# Designing a minibinder for a UspA domain

The surface this binder covers is built around an exposed β-strand near the target's C-terminus. A hydrophobic patch, formed partly by a helix, lies on one side, and a loop and another helix lie on the other. The target is a UspA domain-containing protein from Actinomycetota, and the binder has 79 residues.

Target sequence: MMNRIFVAVDDSSPALAAATFAIRLVLEQPAELHFVTINEPGRDSDIILRYVSSLAADAGVAASVEKCDGDHPFDALLVAAQLWKADLIIMGRSDMRRPGQPYVGSQTEHLLEFTHLPVLVVPDPEKSPQ

Starting binder: DPKRITVRFEFETKDGHVFIAVANIPRDDDSDELTEEEREEAREQGRRFATIMKAAGAYMTIVSVSEDGKTLTIRIVLV

Backbone model:
């Protein structure tokens, strides 16, 4: 059952696509929505989370937010998803390496190998489909 | 390494974009063939993702199923 949706976001266009898709899902079928970003040097986590929260608010969707720290950011994301009791992880695609074969990026592939939770990877509408 | 089956769903839209959904199913059996319990769990995960994709305004037609080692890939065309 997809009642608790955990969305990993950063300041990239794929993350925006993931957030937008998640907001649309909650509009169609009410669920709890949680946006999470990894704290990294050179990125403003508060700006990222305020932006995706404002997208949700503009659509009339409530969302909670969280910042993750740690030397191993994918492990931190997995722990955060488990503690929040997520039913689904949503994230954006990082790139398209091969024509005709979808690729989600090495970091995303690592997360997929270590989570027991279902994961949905949302395509970037700004990229060519290849 | 715990034994598991990765079920990878590739949902292709009319404009050629692909959503990728992944679920992992633990394996209890050493045989090369999936058990009925494993197949039913894969179907359950597929139904959950199909519900998500339907909420995004798409209907789906399954076009292929393949297996590559420990990964079952199901490709679905959204209409």
């Amino acid at each position: 059952m997809m009642n608790r949706i955990f969305v990993a976001v950063d300041d990239s266009s794929p993350a925006l696509a993931a957030a937008t898709f998640a907001i649309r899902l909650v509009l169609e079928q009410p669920a709890e929505l949680h946006f999470v970003t990894i704290n990294e040097p050179g990125r403003d986590s508060d700006i990222i989370l305020r932006y995706v929260s404002s997208l949700a608010a503009d659509a009339g969707v409530a969302a909670s937010v969280e910042k993750c720290d740690g030397d191993h950011p994918f492990d931190a994301l997995l722990v955060a998803a488990q503690l929040w009791k997520a039913d689904l992880i949503i994230m954006g695609r990082s790139d398209m390496r091969r024509p005709g074969q979808p690729y989600v990026g090495s970091q995303t592939e690592h997360l997929l190998e270590f989570t027991h939770l279902p994961v949905l990877v949302v395509p970037d509408p700004e990229k060519s489909p290849q | 390494d715990p034994k598991r089956i990765t079920v990878r769903f590739e949902f292709e839209t009319k404009d050629g974009h692909v959503f990728i959904a992944v679920a992992n199913i633990p394996r209890d059996d050493d045989s090369d063939e999936l058990t009925e319990e494993e197949r039913e769990e894969a179907r359950e995960q597929g139904r959950r993702f199909a519900t998500i994709m339907k909420a995004a305004g798409a209907y789906m037609t399954i076009v292929s199923v393949s297996e590559d080692g420990k990964t079952l890939t199901i490709r679905i065309v959204l209409v």

All structures and binding changes described here are computed predictions, not measurements.

The binder's second strand pairs with the target strand, with binder I20 and V22 making backbone hydrogen bonds to target V121 and V119. Binder F19 and the binder's first helix cover the hydrophobic patch around target F21, L25, L88 and L120. On the opposite side, arginines of the binder's first strand reach target E109 and E113.

Each candidate is made from the best design so far, called the reference, and compared with it. Edits carry forward only when their candidate becomes the reference.

## The hydrophobic patch and the polar flank

The first candidate combines F19->L and A56->H. Binder F19 rests against target F21, L120, V122 and P123, while A56, in the first helix, grazes target F21. The thing to know about this pair is that it is predicted to weaken the interaction greatly. No reliable bound arrangement emerges. Leucine may cover the patch less well than a ring does, but the histidine could also be responsible.

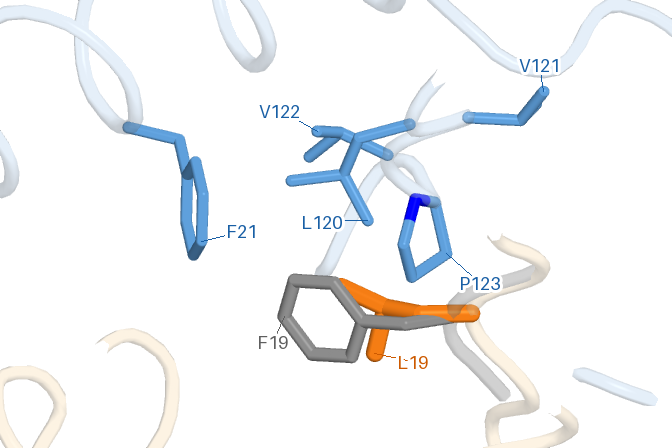
Binder F19->L beside target F21, L120, V122 and P123, with the old side chain gray, the new one orange and target residues blue. These views use one predicted model apiece and draw its polar contacts as dashes; the text goes by what most predictions agree on, which may be fewer bonds.

Next come R8->H and M53->E. Binder R8 forms a salt bridge with target E109 and a hydrogen bond to the target P102 backbone; M53, in the helix, brushes target F21. Predicted binding under these edits is severely impaired. H8 hardly reaches E109 and E53 stays at the margin of F21, although binder R4 gains a hydrogen bond to target H116. Losing the arginine's bonds and placing a charge near hydrophobic surface are both plausible costs.

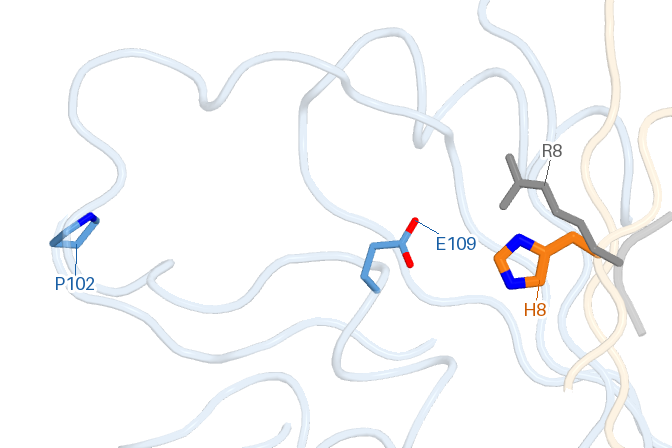
Binder R8->H with target P102 and E109.

Another candidate pairs F19->L with A56->E, again replacing the ring on the patch and the alanine beside target F21. The prediction classes it as strongly affinity-reducing. The binder cannot be placed with confidence, so contacts offer no explanation. The shared leucine is a suspect, but both of its candidates also put a polar residue at binder position 56.

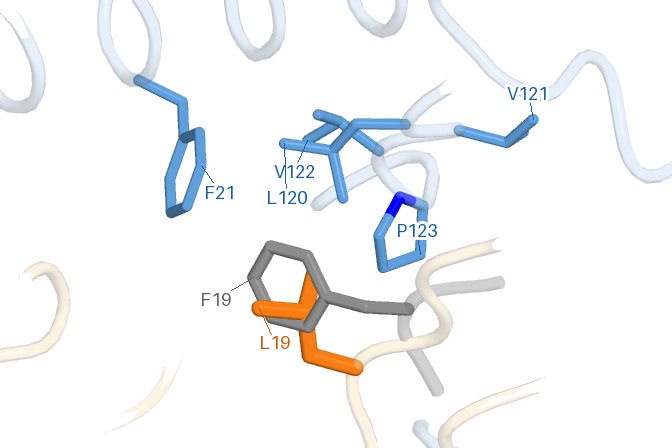
Binder F19->L among target F21 and L120 through P123.

## The paired strand and its neighbors

I20->W changes a strand residue that touches target P102, and I52->V shortens a helix residue lying against target M2, F21, L25 and L88. Together they are expected to weaken the interaction sharply. W20 keeps the backbone bond and now meets target T108, L112 and V121, while V52 retains only F21 and L25. The bulky indole may change how the binder sits, though neither edit is tested alone.

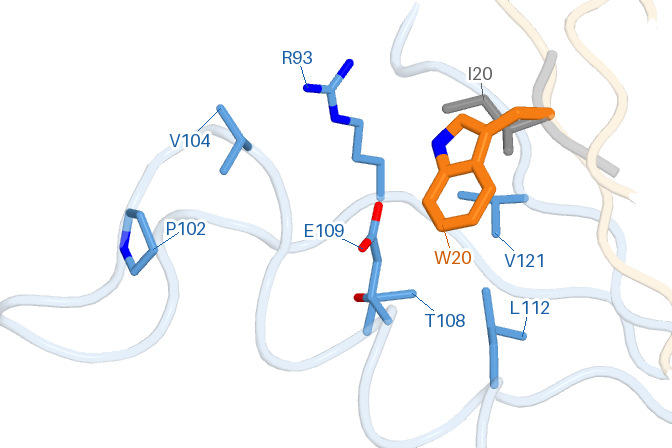
Binder I20->W with target P102, T108, L112 and V121.

Now consider D15->L with F19->Y. Binder D15, in a loop, skims target P129, and F19 lies on the hydrophobic patch. Modelled binding is improved, and this candidate becomes the reference. Y19 touches the same target residues as phenylalanine, and L15 still only skims P129, so the contacts do not explain the gain. Chemically, tyrosine preserves the ring while adding a hydroxyl.

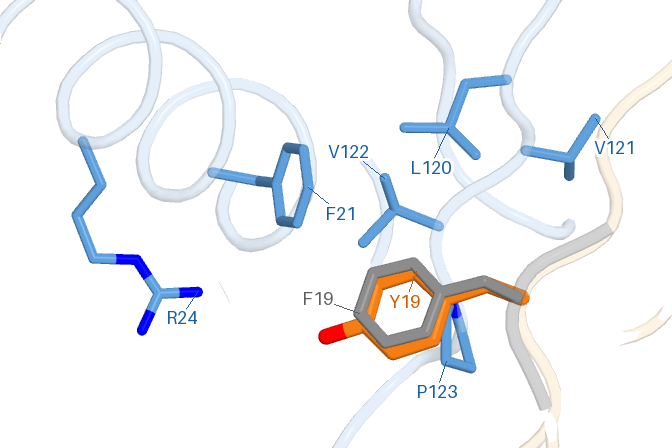
Binder F19->Y with target F21, R24, L120, V122 and P123.

With L15 and Y19 in place, the next edits are A21->S and A56->P. Binder A21, on the paired strand, lightly touches target V119 and L120, and A56 now rests on target F21. This candidate is computed to be strongly affinity-reducing. It yields no dependable complex. Proline may disrupt the helix, and serine may bury a hydroxyl without a partner.

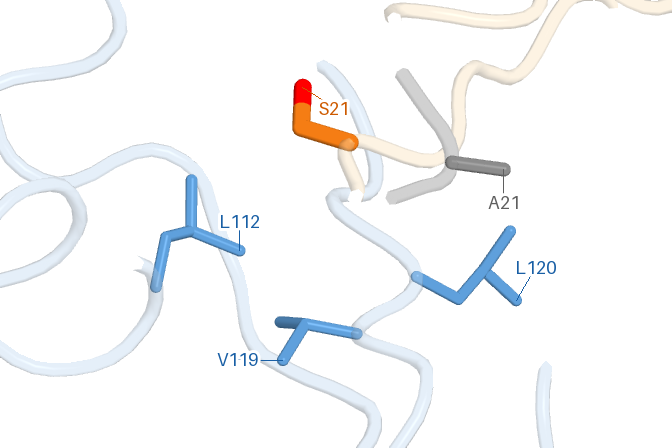
Binder A21->S near target L112, V119 and L120.

I20->L and A21->L alter adjacent strand residues, the first bonded to the target V121 backbone and the second just reaching target V119 and L120. The pair is predicted to weaken the interaction considerably. L20 keeps its bond and L21 presses against V119 and L120. However, binder V18 loses its hydrogen bond to target R93, and binder F49 and I52 lose target V119 and F21, respectively. Added bulk at binder position 21 may wedge the neighboring surfaces apart.

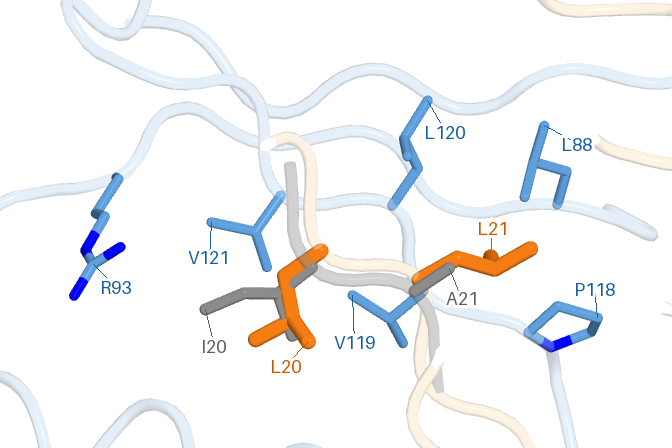
Binder I20->L and A21->L with target R93, V119, L120 and V121.

V22->S replaces a strand valine resting on target L112. It comes with R48->L, at a helix arginine that touches target M2 and hydrogen-bonds to the target D87 backbone. Predicted binding is greatly impaired. S22 keeps the strand pairing but loses L112, and binder N24 loses its bond to that residue's backbone. L48 contacts target M2, L88 and P118 but gives up the D87 bond. The new hydrophobic contacts apparently cannot repay these losses.

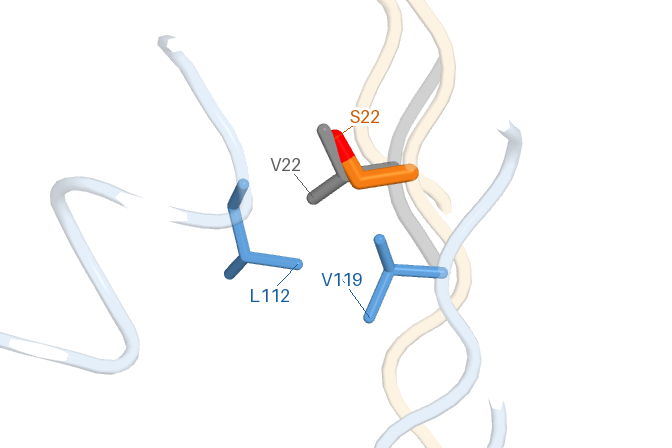
Binder V22->S with target L112 and V119.

The next candidate carries L15->H, at the fringe of target P129, and Y19->S, at the ring covering target F21, L120, V122 and P123. Its predicted class is strongly affinity-reducing. No trustworthy bound structure results. Removing the ring seems the likelier cause, because serine is too small and polar to cover the patch and the loop residue touches so little.

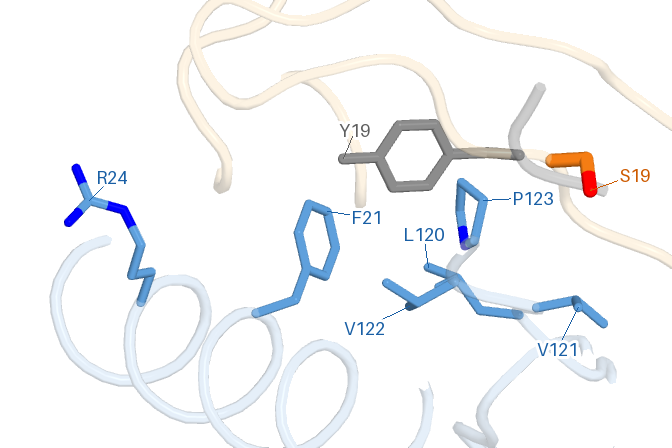
Binder Y19->S facing target F21, L120, V122 and P123.

## The first strand and the strand pairing

R4->F and R8->Y put aromatics on the first strand. In this reference, R4 only grazes target E113 and F114, and R8 grazes target E109. These edits are expected to weaken the interaction. F4 settles against target H116 and Y8 scarcely reaches target L112, while binder V18 loses its bond to target R93 and binder I52 loses target L88. This acidic flank may suit positive side chains better than rings.

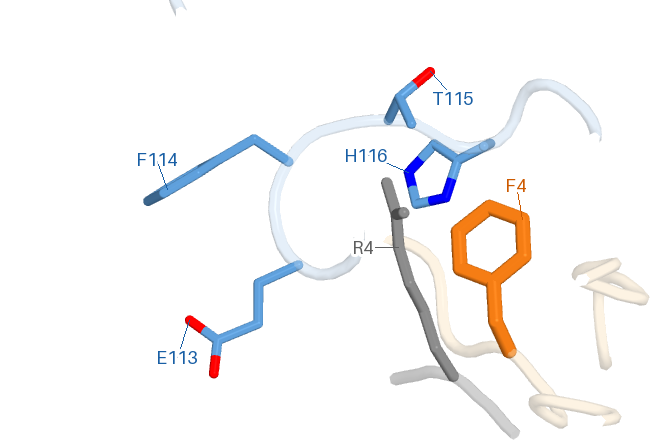
Binder R4->F beside target E113 through H116.

V18->I enlarges the residue whose backbone bonds to target R93, and F49->I replaces a helix ring lying on target P118 and V119. Computed binding is heavily impaired. I18 preserves the bond, but I49 makes no lasting contact with the target. Isoleucine probably lacks the ring's reach, though the strand edit may contribute too.

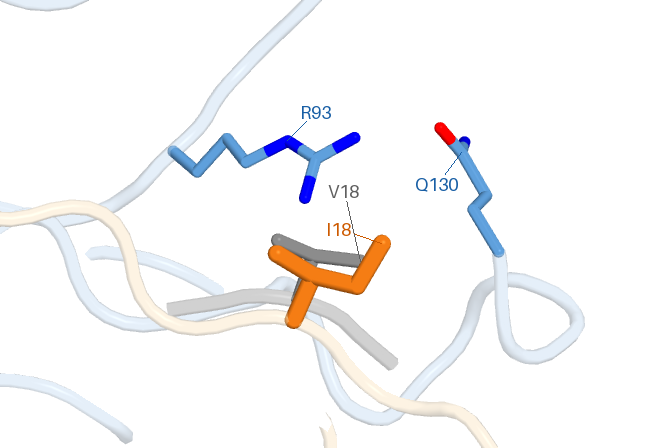
Binder V18->I with target R93 and Q130.

Y19->V shrinks the ring on the patch, while A21->M lengthens the alanine near target V119 and L120. The combination is modelled as strongly affinity-reducing. The binder shifts: V19 and M21 now bond to the target V121 and V119 backbones, the roles previously held by binder I20 and V22. Both new side chains face target V104, away from the patch, and binder H17 loses target P123, P125 and P129. This suggests that side chains help set the register of the strands, since backbone bonds can form in more than one alignment.

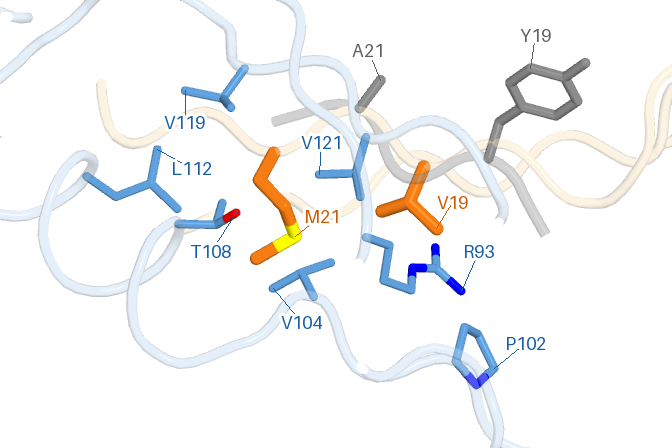
Binder Y19->V and A21->M with target P102, V104, T108, L112, V119 and V121.

G16->F is paired with V18->I. Binder G16 makes glancing contact with target P129 and Q130, and V18 bonds to target R93. The prediction is a much weaker interaction. F16 hardly touches P129, while I18 keeps its bond and, along with binder R8 and I20, gains contact with target P102. These contacts do not account for the loss. Glycine may permit a backbone shape that phenylalanine resists, or isoleucine may be unfavorable in both candidates that carry it.

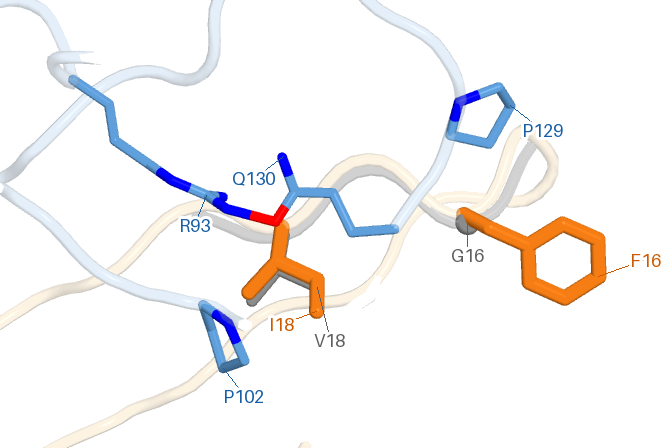
Binder V18->I and G16->F with target R93, P102, P129 and Q130.

## The helix face and the adjoining strands

A21->G removes the methyl group near target V119 and L120, and I52->V trims the side chain on target M2, F21, L25 and L88. Predicted binding is improved, and both edits enter the reference. G21 still touches little, V52 keeps all of isoleucine's partners, and binder F49 and M53 now reach target L120. Smaller residues may let the helix settle closer. The same valine accompanied a large predicted loss with I20->W, so its companion edit evidently matters.

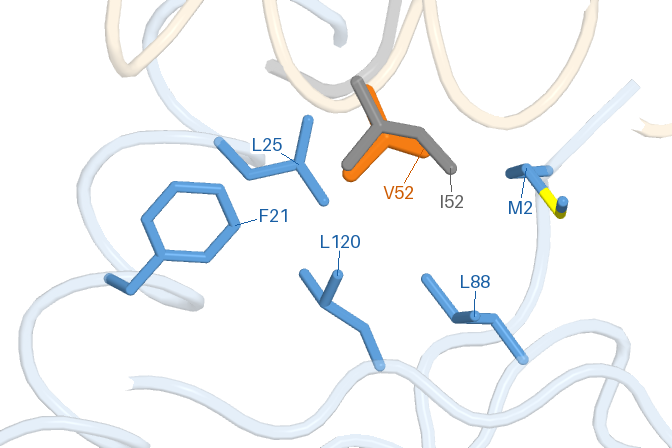
Binder I52->V with target M2, F21, L25, L88 and L120.

Y19->W enlarges the ring now touching target F21, V122 and P123, and R48->W replaces the arginine on target M2. The computed classification is strongly affinity-reducing. W19 adds target L120 and W48 trades M2 for target L88 and P118, while binder H17 loses target P123. Either indole may be too bulky for its site.

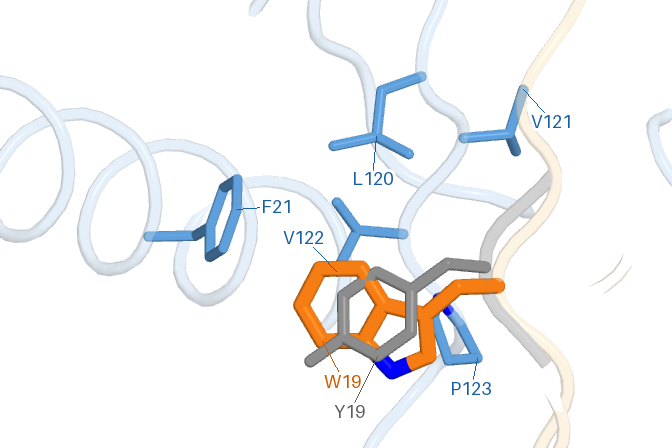
Binder Y19->W against target F21, L120, V122 and P123.

R4->K comes with A56->L. In this reference, R4 lies against target E113 and bonds to its backbone, while A56 just brushes target F21. The pair is predicted to strengthen the interaction and is kept. K4 retains the backbone bond and adds a salt bridge with E113, and L56 sits against F21. Charge pairing and fuller hydrophobic cover could each contribute.

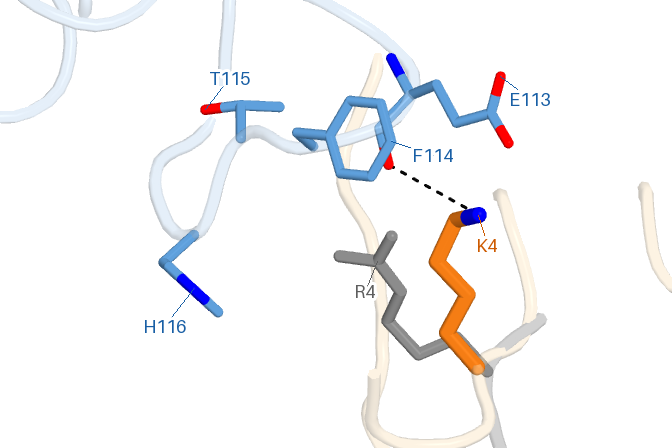
Binder R4->K beside target E113 through H116.

## The interface as a whole

The best design carries R4->K, D15->L, F19->Y, A21->G, I52->V and A56->L. It is predicted to bind far better than the starting binder, with a confidently modelled interface.

Final binder: DPKKITVRFEFETKLGHVYIGVANIPRDDDSDELTEEEREEAREQGRRFATVMKALGAYMTIVSVSEDGKTLTIRIVLV

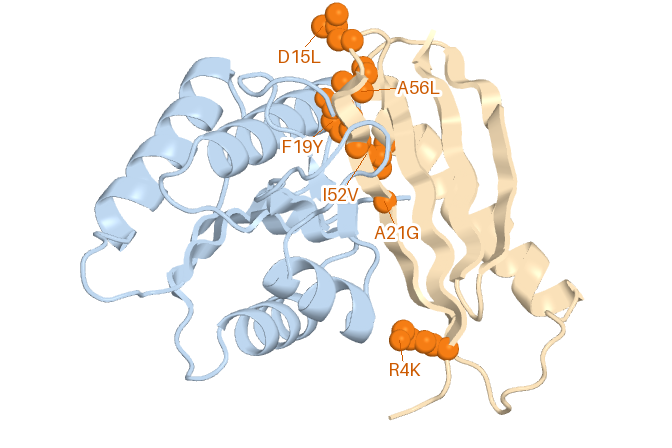
The final complex, with the target pale blue, the binder pale orange and side chains that differ from the start as orange spheres.

Because edits come in pairs, preferences at single positions are inferences. The predictions favor a binder strand whose I20 and V22 pair with target V121 and V119, with V22 also covering target L112 and H17 resting on the target's C-terminal prolines. At binder position 19 they favor tyrosine or phenylalanine over the hydrophobic patch, and at position 21, glycine or alanine.

On the binder helix, they favor an aromatic F49 against target P118 through L120, a modest aliphatic residue at 52, and leucine at 56 against target F21. At the edges, they favor positive side chains at binder positions 4 and 8, near target E113 and E109, and arginine at 48 beside target M2.

They disfavor binders that lose the ring at 19 or 49, place tryptophan at 19, 20 or 48, enlarge 16, 18 or 21, introduce polar residues at 22, 53 or 56, or put proline in the helix at 56.